# A nanobody against Clostridium thioredoxin

An aspartate interrupts a largely hydrophobic strand of Clostridium thioredoxin, placing a negative charge among isoleucine, valine and alanine. That strand, with parts of two helices and a loop, forms the site for this nanobody. Every structure and outcome here comes from prediction, and no binding has been measured.

Target sequence: MVKDIFDSNFKEEVLECDKPVVVEFFATWCPHCKALAPVLEKVSEETEGVKFVRMDIDQNLESVRRFNIESTPTLIIFENGEIVDANIGFLPRRQLVDFIQANI

Starting nanobody: QVQLVETGGGLVQPGGSLRLSCTASGFTLSGRMVTWYRQAPGKQRELVAVIVGRRDSTNYTDSVRGRFTISRDNTKNMVYLQMNSLKPEDTAVYYCNVADIPSWGQGTQVTVSS

A model of the two together, with the target as the first chain:
């Protein structure tokens, strides 16, 4: 399950989480983001010990500025409150799984 | 206190190469998300390349993929942008930026001209 989060709870949901957190920055108008959504949802259901969240770039300007998000989708993996990896652009399922597994 | 300094710009002919350096004062670059941006006159600043994490994962905007290489040297606390096969379209001021650091340097001018 991929949870929608916001600037107001980013600290609690991501930085203070004791598990690795995959954050997708997306836009509702972005075709690649629409294509990624069902893939990310399935991967989230099949991946234990990892939290999956997403942030709409049009509703979360603080995080967009903080992480210099200039294209969507962008995936950032956090662990212990620190960025451990990022991917800019669409990933097919196999590459998405590889990206996550390399960072957990 | 906290400062980013870009160096290595210059004038080069099309097809030439330059290596830009990003040096940080007051903090370490190791493991951080470091991004090179560029801004040409009259245009918005655009992302060029990013390096992140302890594995030094990289990503590039499409227009530079295969020509530019971002890298990091933790012993020197520096991030580099190796620019090969330069084109007039690459002419811009280049900036480095670090996520969660609200400071920008003055940038380094890259000019690609016959």
């Amino acid at each position: 399950m991929v949870k929608d989060i916001f600037d107001s709870n980013f600290k609690e949901e991501v930085l203070e989480c004791d598990k690795p957190v995959v954050v997708e920055f997306f836009a509702t108008w972005c075709p690649h983001c629409k294509a990624l959504a069902p893939v990310l949802e399935k991967v989230s259901e099949e991946t234990e010990g990892v939290k999956f969240v997403r942030m709409d770039i049009d509703q979360n300007l603080e995080s967009v500025r903080r992480f210099n998000i200039e294209s969507t989708p962008t995936l950032i993996i956090f662990e212990n409150g620190e960025i451990v990896d990022a991917n800019i652009g669409f990933l097919p399922r196999r590459q998405l799984v590889d990206f996550i597994q390399a960072n957990i | 206190q906290v400062q980013l300094v870009e160096t290595g710009g210059g004038l080069v002919q099309p097809g030439g190469s330059l290596r830009l350096s990003c040096t940080a004062s007051g903090f370490t670059l190791s493991g951080r998300m470091v991004t090179w941006y560029r801004q040409a006159p009259g245009k918005q600043r655009e992302l060029v390349a990013v390096i992140v994490g302890r594995r030094d994962s990289t990503n590039y905007t499409d227009s530079v993929r295969g020509r530019f290489t971002i890298s990091r040297d933790n012993t020197k606390n520096m991030v580099y942008l190796q620019m090969n096969s330069l084109k007039p379209e690459d002419t811009a001021v280049y900036y480095c930026n670090v996520a969660d650091i609200p400071s920008w340097g003055q940038g380094t001018q890259v000019t690609v001209s016959s």

Numbering runs sequentially along each chain, without an antibody scheme. In the starting model, CDR2 lies along the target strand from Ile83 to Ile88, and CDR1 meets it at Ile83. CDR3 reaches target Arg66 and Asn68, while the framework touches the loop at Asn68 and Glu70. Each mutant is built from, and compared with, the best design so far, which we call the reference.

## The strand and the Arg66 helix

The first mutant carries Val52Leu, and it is predicted to bind far more weakly than the reference. Val52, in CDR2, rests against target Ile83, Asp85 and Ala86. With leucine the model cannot place the nanobody reliably, so there are no new contacts to inspect. The longer side chain may simply not fit against the strand. Valine stays.

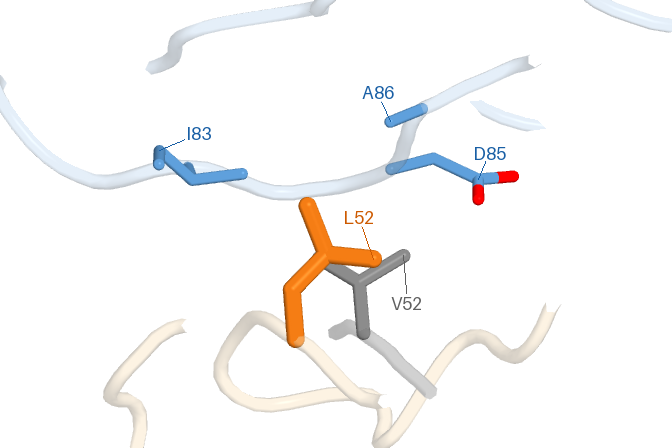
Val52Leu beside target Ile83, Asp85 and Ala86, with the old side chain in gray, the new one in orange and target residues in blue. Here and below, any dashes link polar atoms that lie close in one sampled model; the text counts only contacts that most of the models share.

With Asp100Glu, the nanobody is expected to bind much more tightly. The CDR3 aspartate already lies against target Arg66 and forms a salt bridge with it. Glutamate keeps both interactions, adds a hydrogen bond between the two backbones and reaches target Phe67. The extra methylene probably lets the charges pair while the main chain settles against the helix. This mutant becomes the reference.

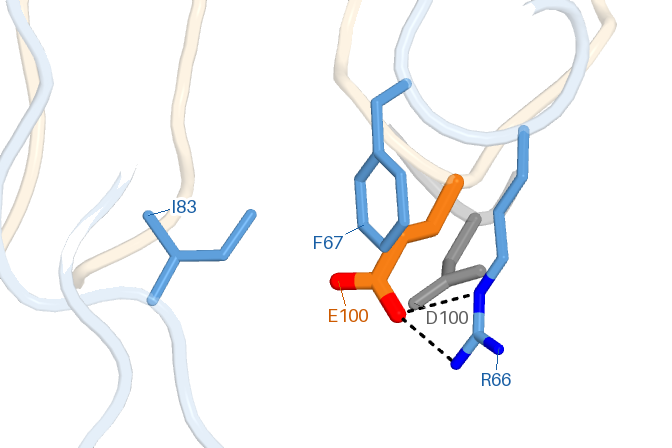
Asp100Glu with target Arg66, Phe67 and Ile83.

Ala99Ile severely undermines the modelled interaction. Binder Ala99 sits against target Phe67, and isoleucine keeps that contact while extending to target Ile83. More hydrophobic contact would ordinarily look attractive, so the contacts alone do not explain the loss. Perhaps the added bulk strains the way CDR3 sits. The reference keeps alanine.

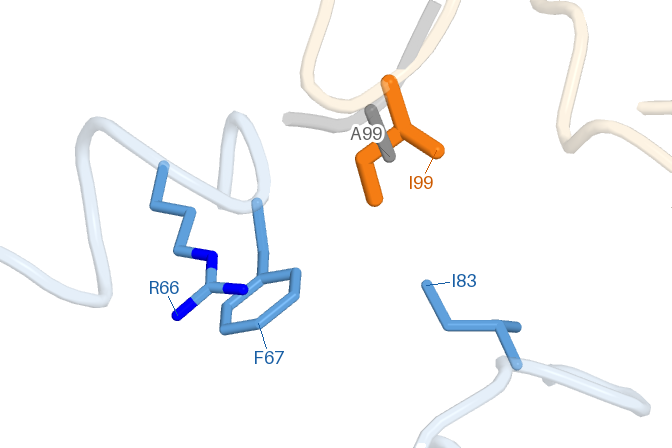
Ala99Ile near target Arg66, Phe67 and Ile83.

Applied to the reference, Arg55Ile/Ser57Gly is predicted to be highly detrimental to binding. Binder Arg55 hydrogen-bonds to target Asn103 and the backbone of Ala102, while binder Ser57 hydrogen-bonds to target Asp85. Neither replacement has a side chain capable of such bonds, and the mutant finds no dependable placement. We cannot divide the blame between the swaps, and both are dropped.

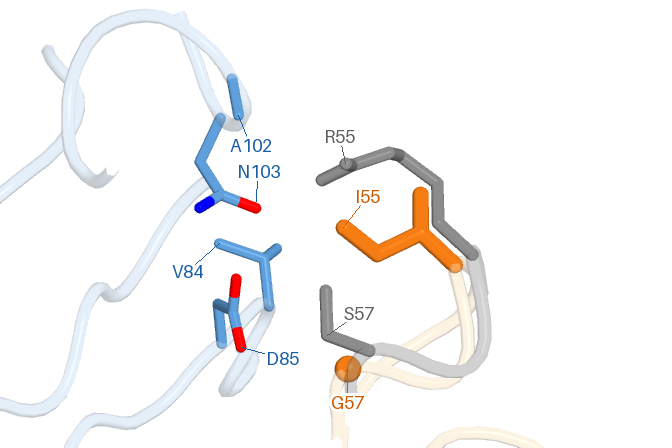
Arg55Ile/Ser57Gly with target Val84, Asp85, Ala102 and Asn103.

## The CDR2 turn and the CDR3 charge pair

Next comes Arg54Pro, and this mutant is computed to bind more strongly than the reference. Binder Arg54 pairs with target Glu79 in the starting model, but has no consistent partner in the current reference. Proline settles against target Val84, although neighbouring binder Arg55 loses its hydrogen bond to the target Ala102 backbone. A compact nonpolar contact and a stiffer turn plausibly outweigh that loss. Pro54 is carried forward with Glu100.

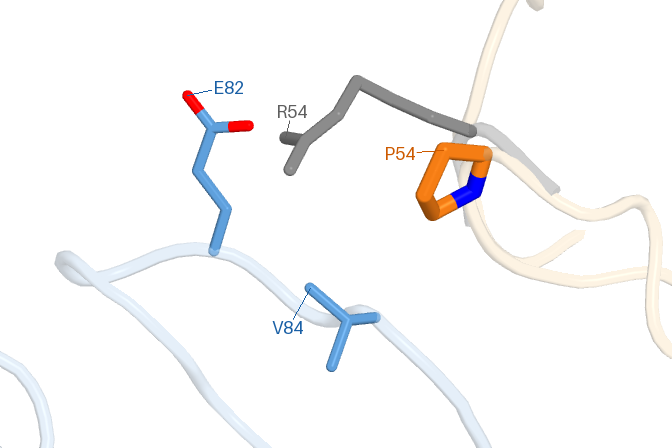
Arg54Pro beside target Glu82 and Val84.

With Glu100His, the expected binding is far weaker. Histidine still lies against target Arg66 and Phe67 and hydrogen-bonds to the arginine, but the salt bridge and the bond between backbones disappear. Binder Ala99 also loses contact with Phe67. A mostly neutral ring seems a poor substitute for a flexible carboxylate opposite this positive charge, and glutamate stays.

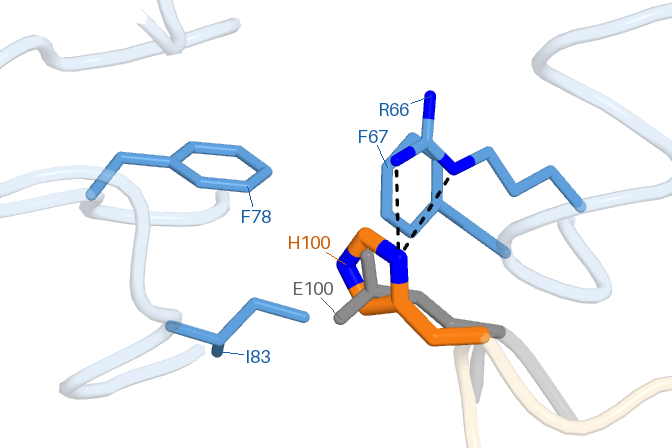
Glu100His among target Arg66, Phe67, Phe78 and Ile83.

Owing to Pro54Ile, the predicted interaction is weakened. Isoleucine does not maintain proline's contact with target Val84, and farther along CDR2, Asn59 loses its hydrogen bond to the backbone of target Ile88. Being hydrophobic is apparently not enough here. Proline's ring restricts the main chain, which may be what presents the turn to the strand. The swap is not kept.

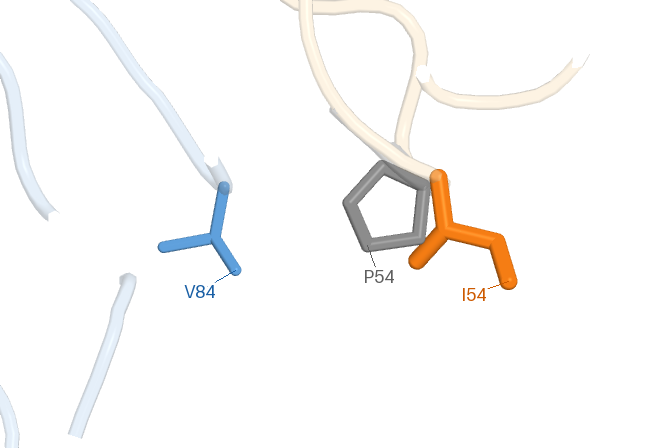
Pro54Ile next to target Val84.

Introduced into the reference, Arg55Tyr is predicted to be very harmful to binding. In the current model, binder Arg55 forms a salt bridge with target Asp85, leans on Ala102 and hydrogen-bonds to Asn103, linking the target's strand and terminal helix. Tyrosine holds none of these partners, and the bond from binder Asn59 to target Ile88 goes too. It probably lacks both the charge and the flexibility for this job. Arginine remains.

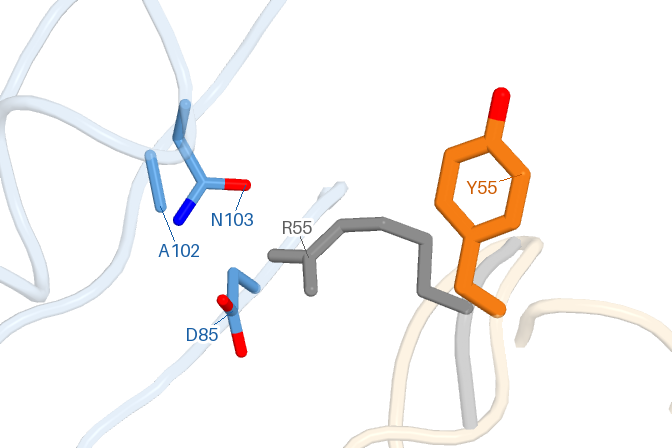
Arg55Tyr with target Asp85, Ala102 and Asn103.

## Along the strand from Ile83 to Ile88

The next mutant carries Gly31Ser/Asn59Trp and is predicted to bind more strongly than the reference. In CDR1, residue 31 only grazes target Ile83, whether glycine or serine. In CDR2, tryptophan preserves the hydrogen bond that asparagine makes to the target Ile88 backbone and also packs against that residue. An indole offers both a hydrogen-bond donor and a broad nonpolar face, which makes it a plausible source of the gain, but neither swap is tested alone. Both enter the reference.

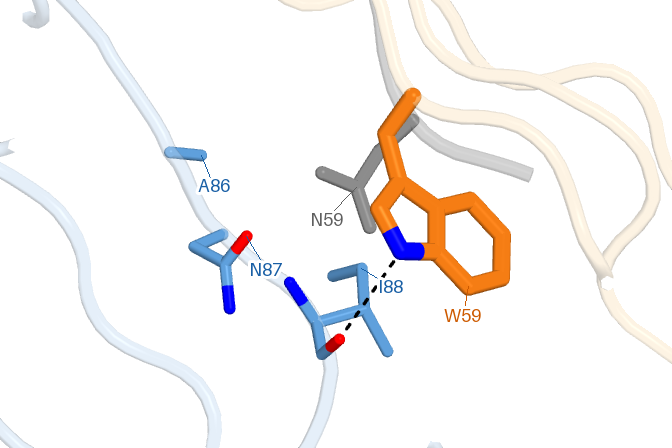
Asn59Trp beside target Ala86, Asn87 and Ile88.

With Val52Phe, the nanobody is expected to bind far less tightly. Valine now rests on target Asp85, and with phenylalanine the model gives no trustworthy arrangement of the complex. Leucine and phenylalanine thus behave alike, suggesting that the space between CDR2 and the strand takes little more than a valine. Val52 is retained.

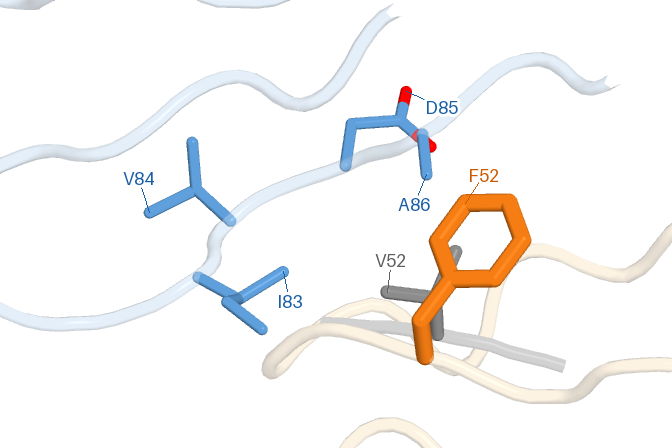
Val52Phe against target Ile83, Val84, Asp85 and Ala86.

Gly53Ile greatly undermines the computed interaction. Glycine brushes target Ile83 and Val84, and isoleucine only brushes Ile83, so the larger changes lie elsewhere. Binder Met33 leaves target Ile83 and Ala86, and binder Pro54 leaves Val84. New hydrogen bonds from binder Ser31 to target Glu82 and from binder Tyr37 to target Glu70 do not make up for it. A side chain here seems to shift the neighbouring hydrophobic contacts, and glycine stays.

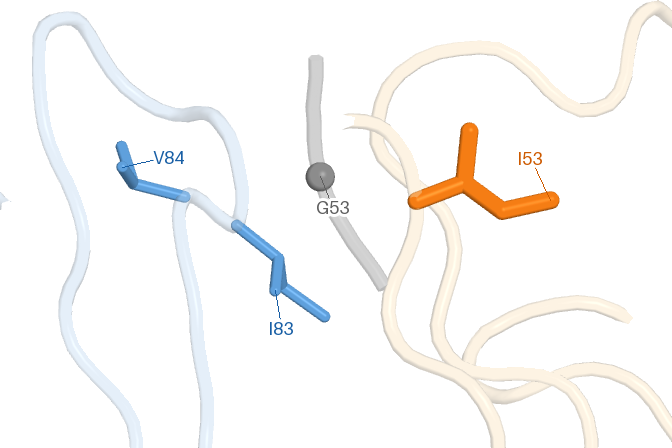
Gly53Ile near target Ile83 and Val84.

Applied to this nanobody, Pro54Ser is predicted to be strongly detrimental. Serine has no lasting contact to replace proline's with target Val84, and binder Arg55 no longer leans on target Ala102. As with arginine and isoleucine at this position, the likely problem is a turn that is less well shaped without the ring. Proline is kept.

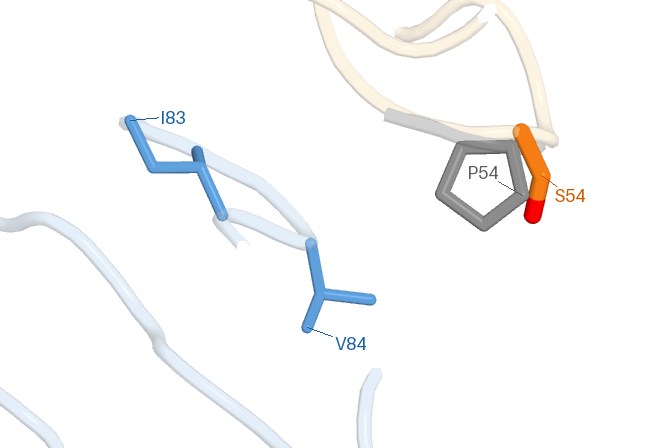
Pro54Ser beside target Ile83 and Val84.

Gly53Ala is evaluated next, and the mutant is modelled as binding far more weakly than the reference. Alanine skims target Ile83 and Val84 much as glycine does. Yet binder Met33 again comes away from target Ile83 and Ala86, and binder Tyr37 loses its hydrogen bond to target Asn68, while binder Val50 gains contact with target Ile88. Even a methyl group appears disruptive, either because space is short or because the turn needs backbone angles that favor glycine. The reference is unchanged.

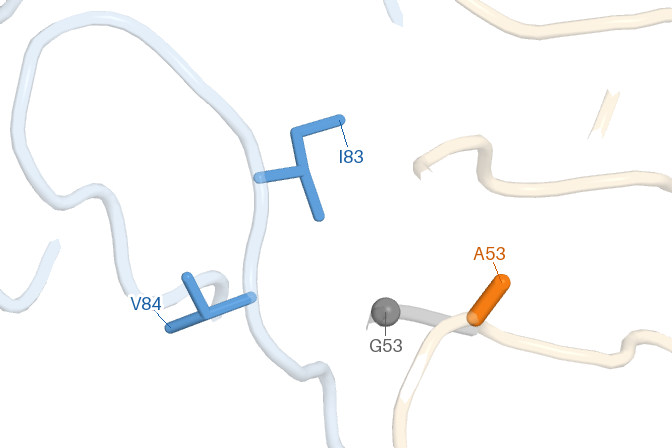
Gly53Ala with target Ile83 and Val84.

## The helix contacts and the strand between them

With Ala99Trp, binding is expected to be much weaker. Alanine touches target Phe67, whereas tryptophan spreads over Arg66, Phe67 and Ile83. Binder Glu100 loses both its salt bridge and its backbone bond to Arg66. The framework contacts shift as well: Arg45 loses its salt bridge to target Glu70, Leu47 gains a backbone hydrogen bond to that residue, and Tyr37 comes against target Asn68. Taken with isoleucine, this suggests that bulk at position 99 costs more in fit than it earns in contact. Alanine stays.

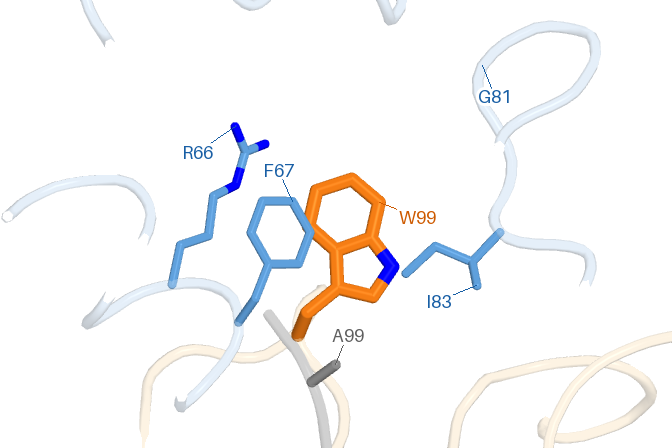
Ala99Trp among target Arg66, Phe67, Gly81 and Ile83.

Because of Ser57Gly/Glu100Asp, the predicted interaction is sharply weakened. Glycine gives up serine's hydrogen bond to target Asp85 and hardly touches it. Aspartate keeps the salt bridge and, this time, the backbone bond to target Arg66, but does not reach Phe67. That agrees with the earlier advantage of glutamate and hints that reaching Phe67 is part of it, though the lost serine may contribute here too. Neither swap is kept.

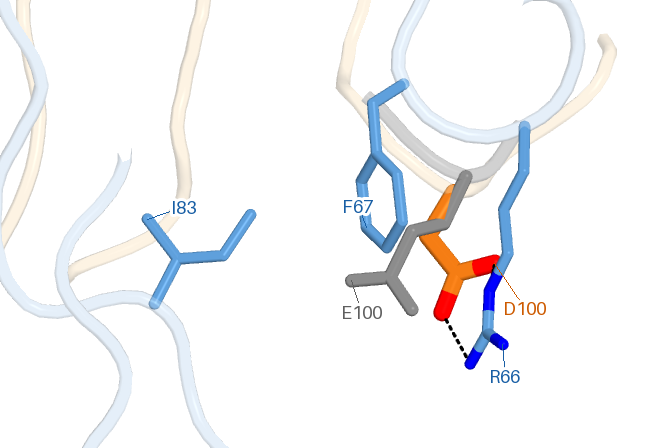
Glu100Asp with target Arg66, Phe67 and Ile83.

Made in the reference, Ser31Gly/Gly53Phe is predicted to be very damaging to binding. Both positions make only glancing contacts with the target before and after. Binder Met33 once more loses target Ile83 and Ala86, and binder Trp59 loses its bond to the target Ile88 backbone, although binder Tyr37 and Val50 gain contacts with target Glu70 and Ile88, respectively. The swaps are not separated here, but Met33 disengages in every mutant that replaces Gly53, which points toward the phenylalanine. Both are discarded.

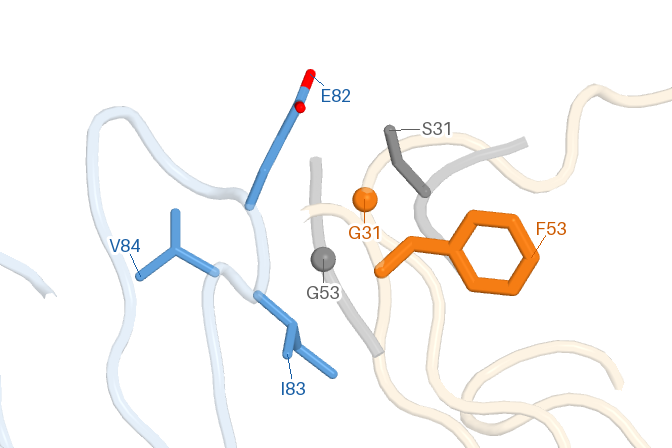
Ser31Gly/Gly53Phe near target Glu82, Ile83 and Val84.

The mutant carrying Arg55Ser is computed to bind far more weakly than the reference. Serine touches target Asp85 and hydrogen-bonds to it, but cannot form arginine's salt bridge and does not reach target Ala102 or Asn103. Binder Met33 also loses target Ala86. Together with tyrosine, this suggests that a hydroxyl cannot replace a long, positively charged side chain here. Arg55 stays.

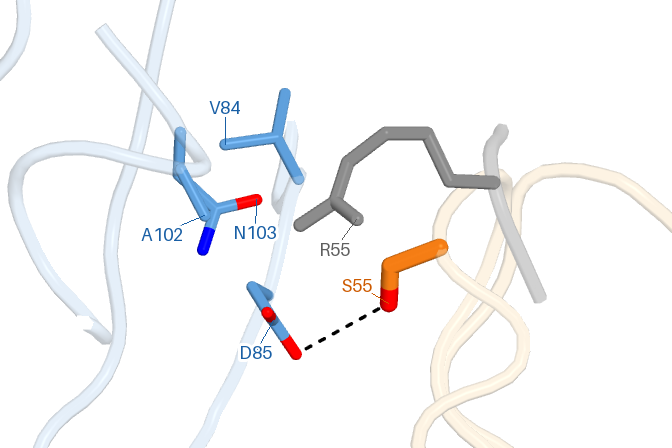
Arg55Ser with target Val84, Asp85, Ala102 and Asn103.

## The interface as a whole

The best design is Gly31Ser/Arg54Pro/Asn59Trp/Asp100Glu. It is predicted to bind far more strongly than the starting nanobody, and its interface is modelled with confidence.

Final nanobody: QVQLVETGGGLVQPGGSLRLSCTASGFTLSSRMVTWYRQAPGKQRELVAVIVGPRDSTWYTDSVRGRFTISRDNTKNMVYLQMNSLKPEDTAVYYCNVAEIPSWGQGTQVTVSS

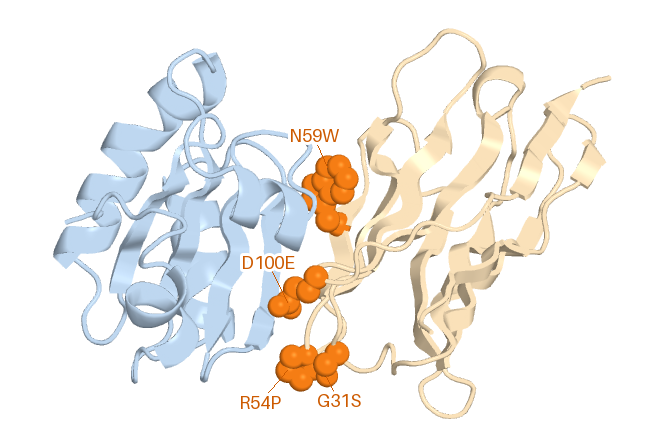
The final complex, with the target in pale blue, the nanobody in pale orange and side chains that differ from the start as orange spheres.

At target Arg66 and Phe67, the predictions favor an acidic side chain long enough to pair with the arginine and touch the ring. Binder Glu100 does this better than aspartate or histidine. Its neighbour at position 99 is best left small, since isoleucine and tryptophan both touch more of the target and fare much worse.

Around target Asp85, they favor binder Arg55, which supplies the opposite charge and reaches the terminal helix. Binder Ser57 adds a hydrogen bond to the same aspartate, though its contribution is never isolated. The adjoining turn does best compact and constrained, with Val52, Gly53 and Pro54, an arrangement that lets proline meet target Val84 and binder Met33 rest on target Ile83 and Ala86.

At target Ile88, binder Trp59 combines nonpolar packing with a hydrogen bond to the backbone and is favored in company with Ser31. The target's Asn68 and Glu70 are met by binder Tyr37, Arg45, Asn97 and Trp104, whose preferences remain untested.

The predictions argue against adding bulk at binder positions 52, 53 and 99, removing the charges at 55 and 100, or replacing the proline at 54. They favor long charged side chains opposite the target's Arg66 and Asp85, with small residues beside them so that the loops can lie close.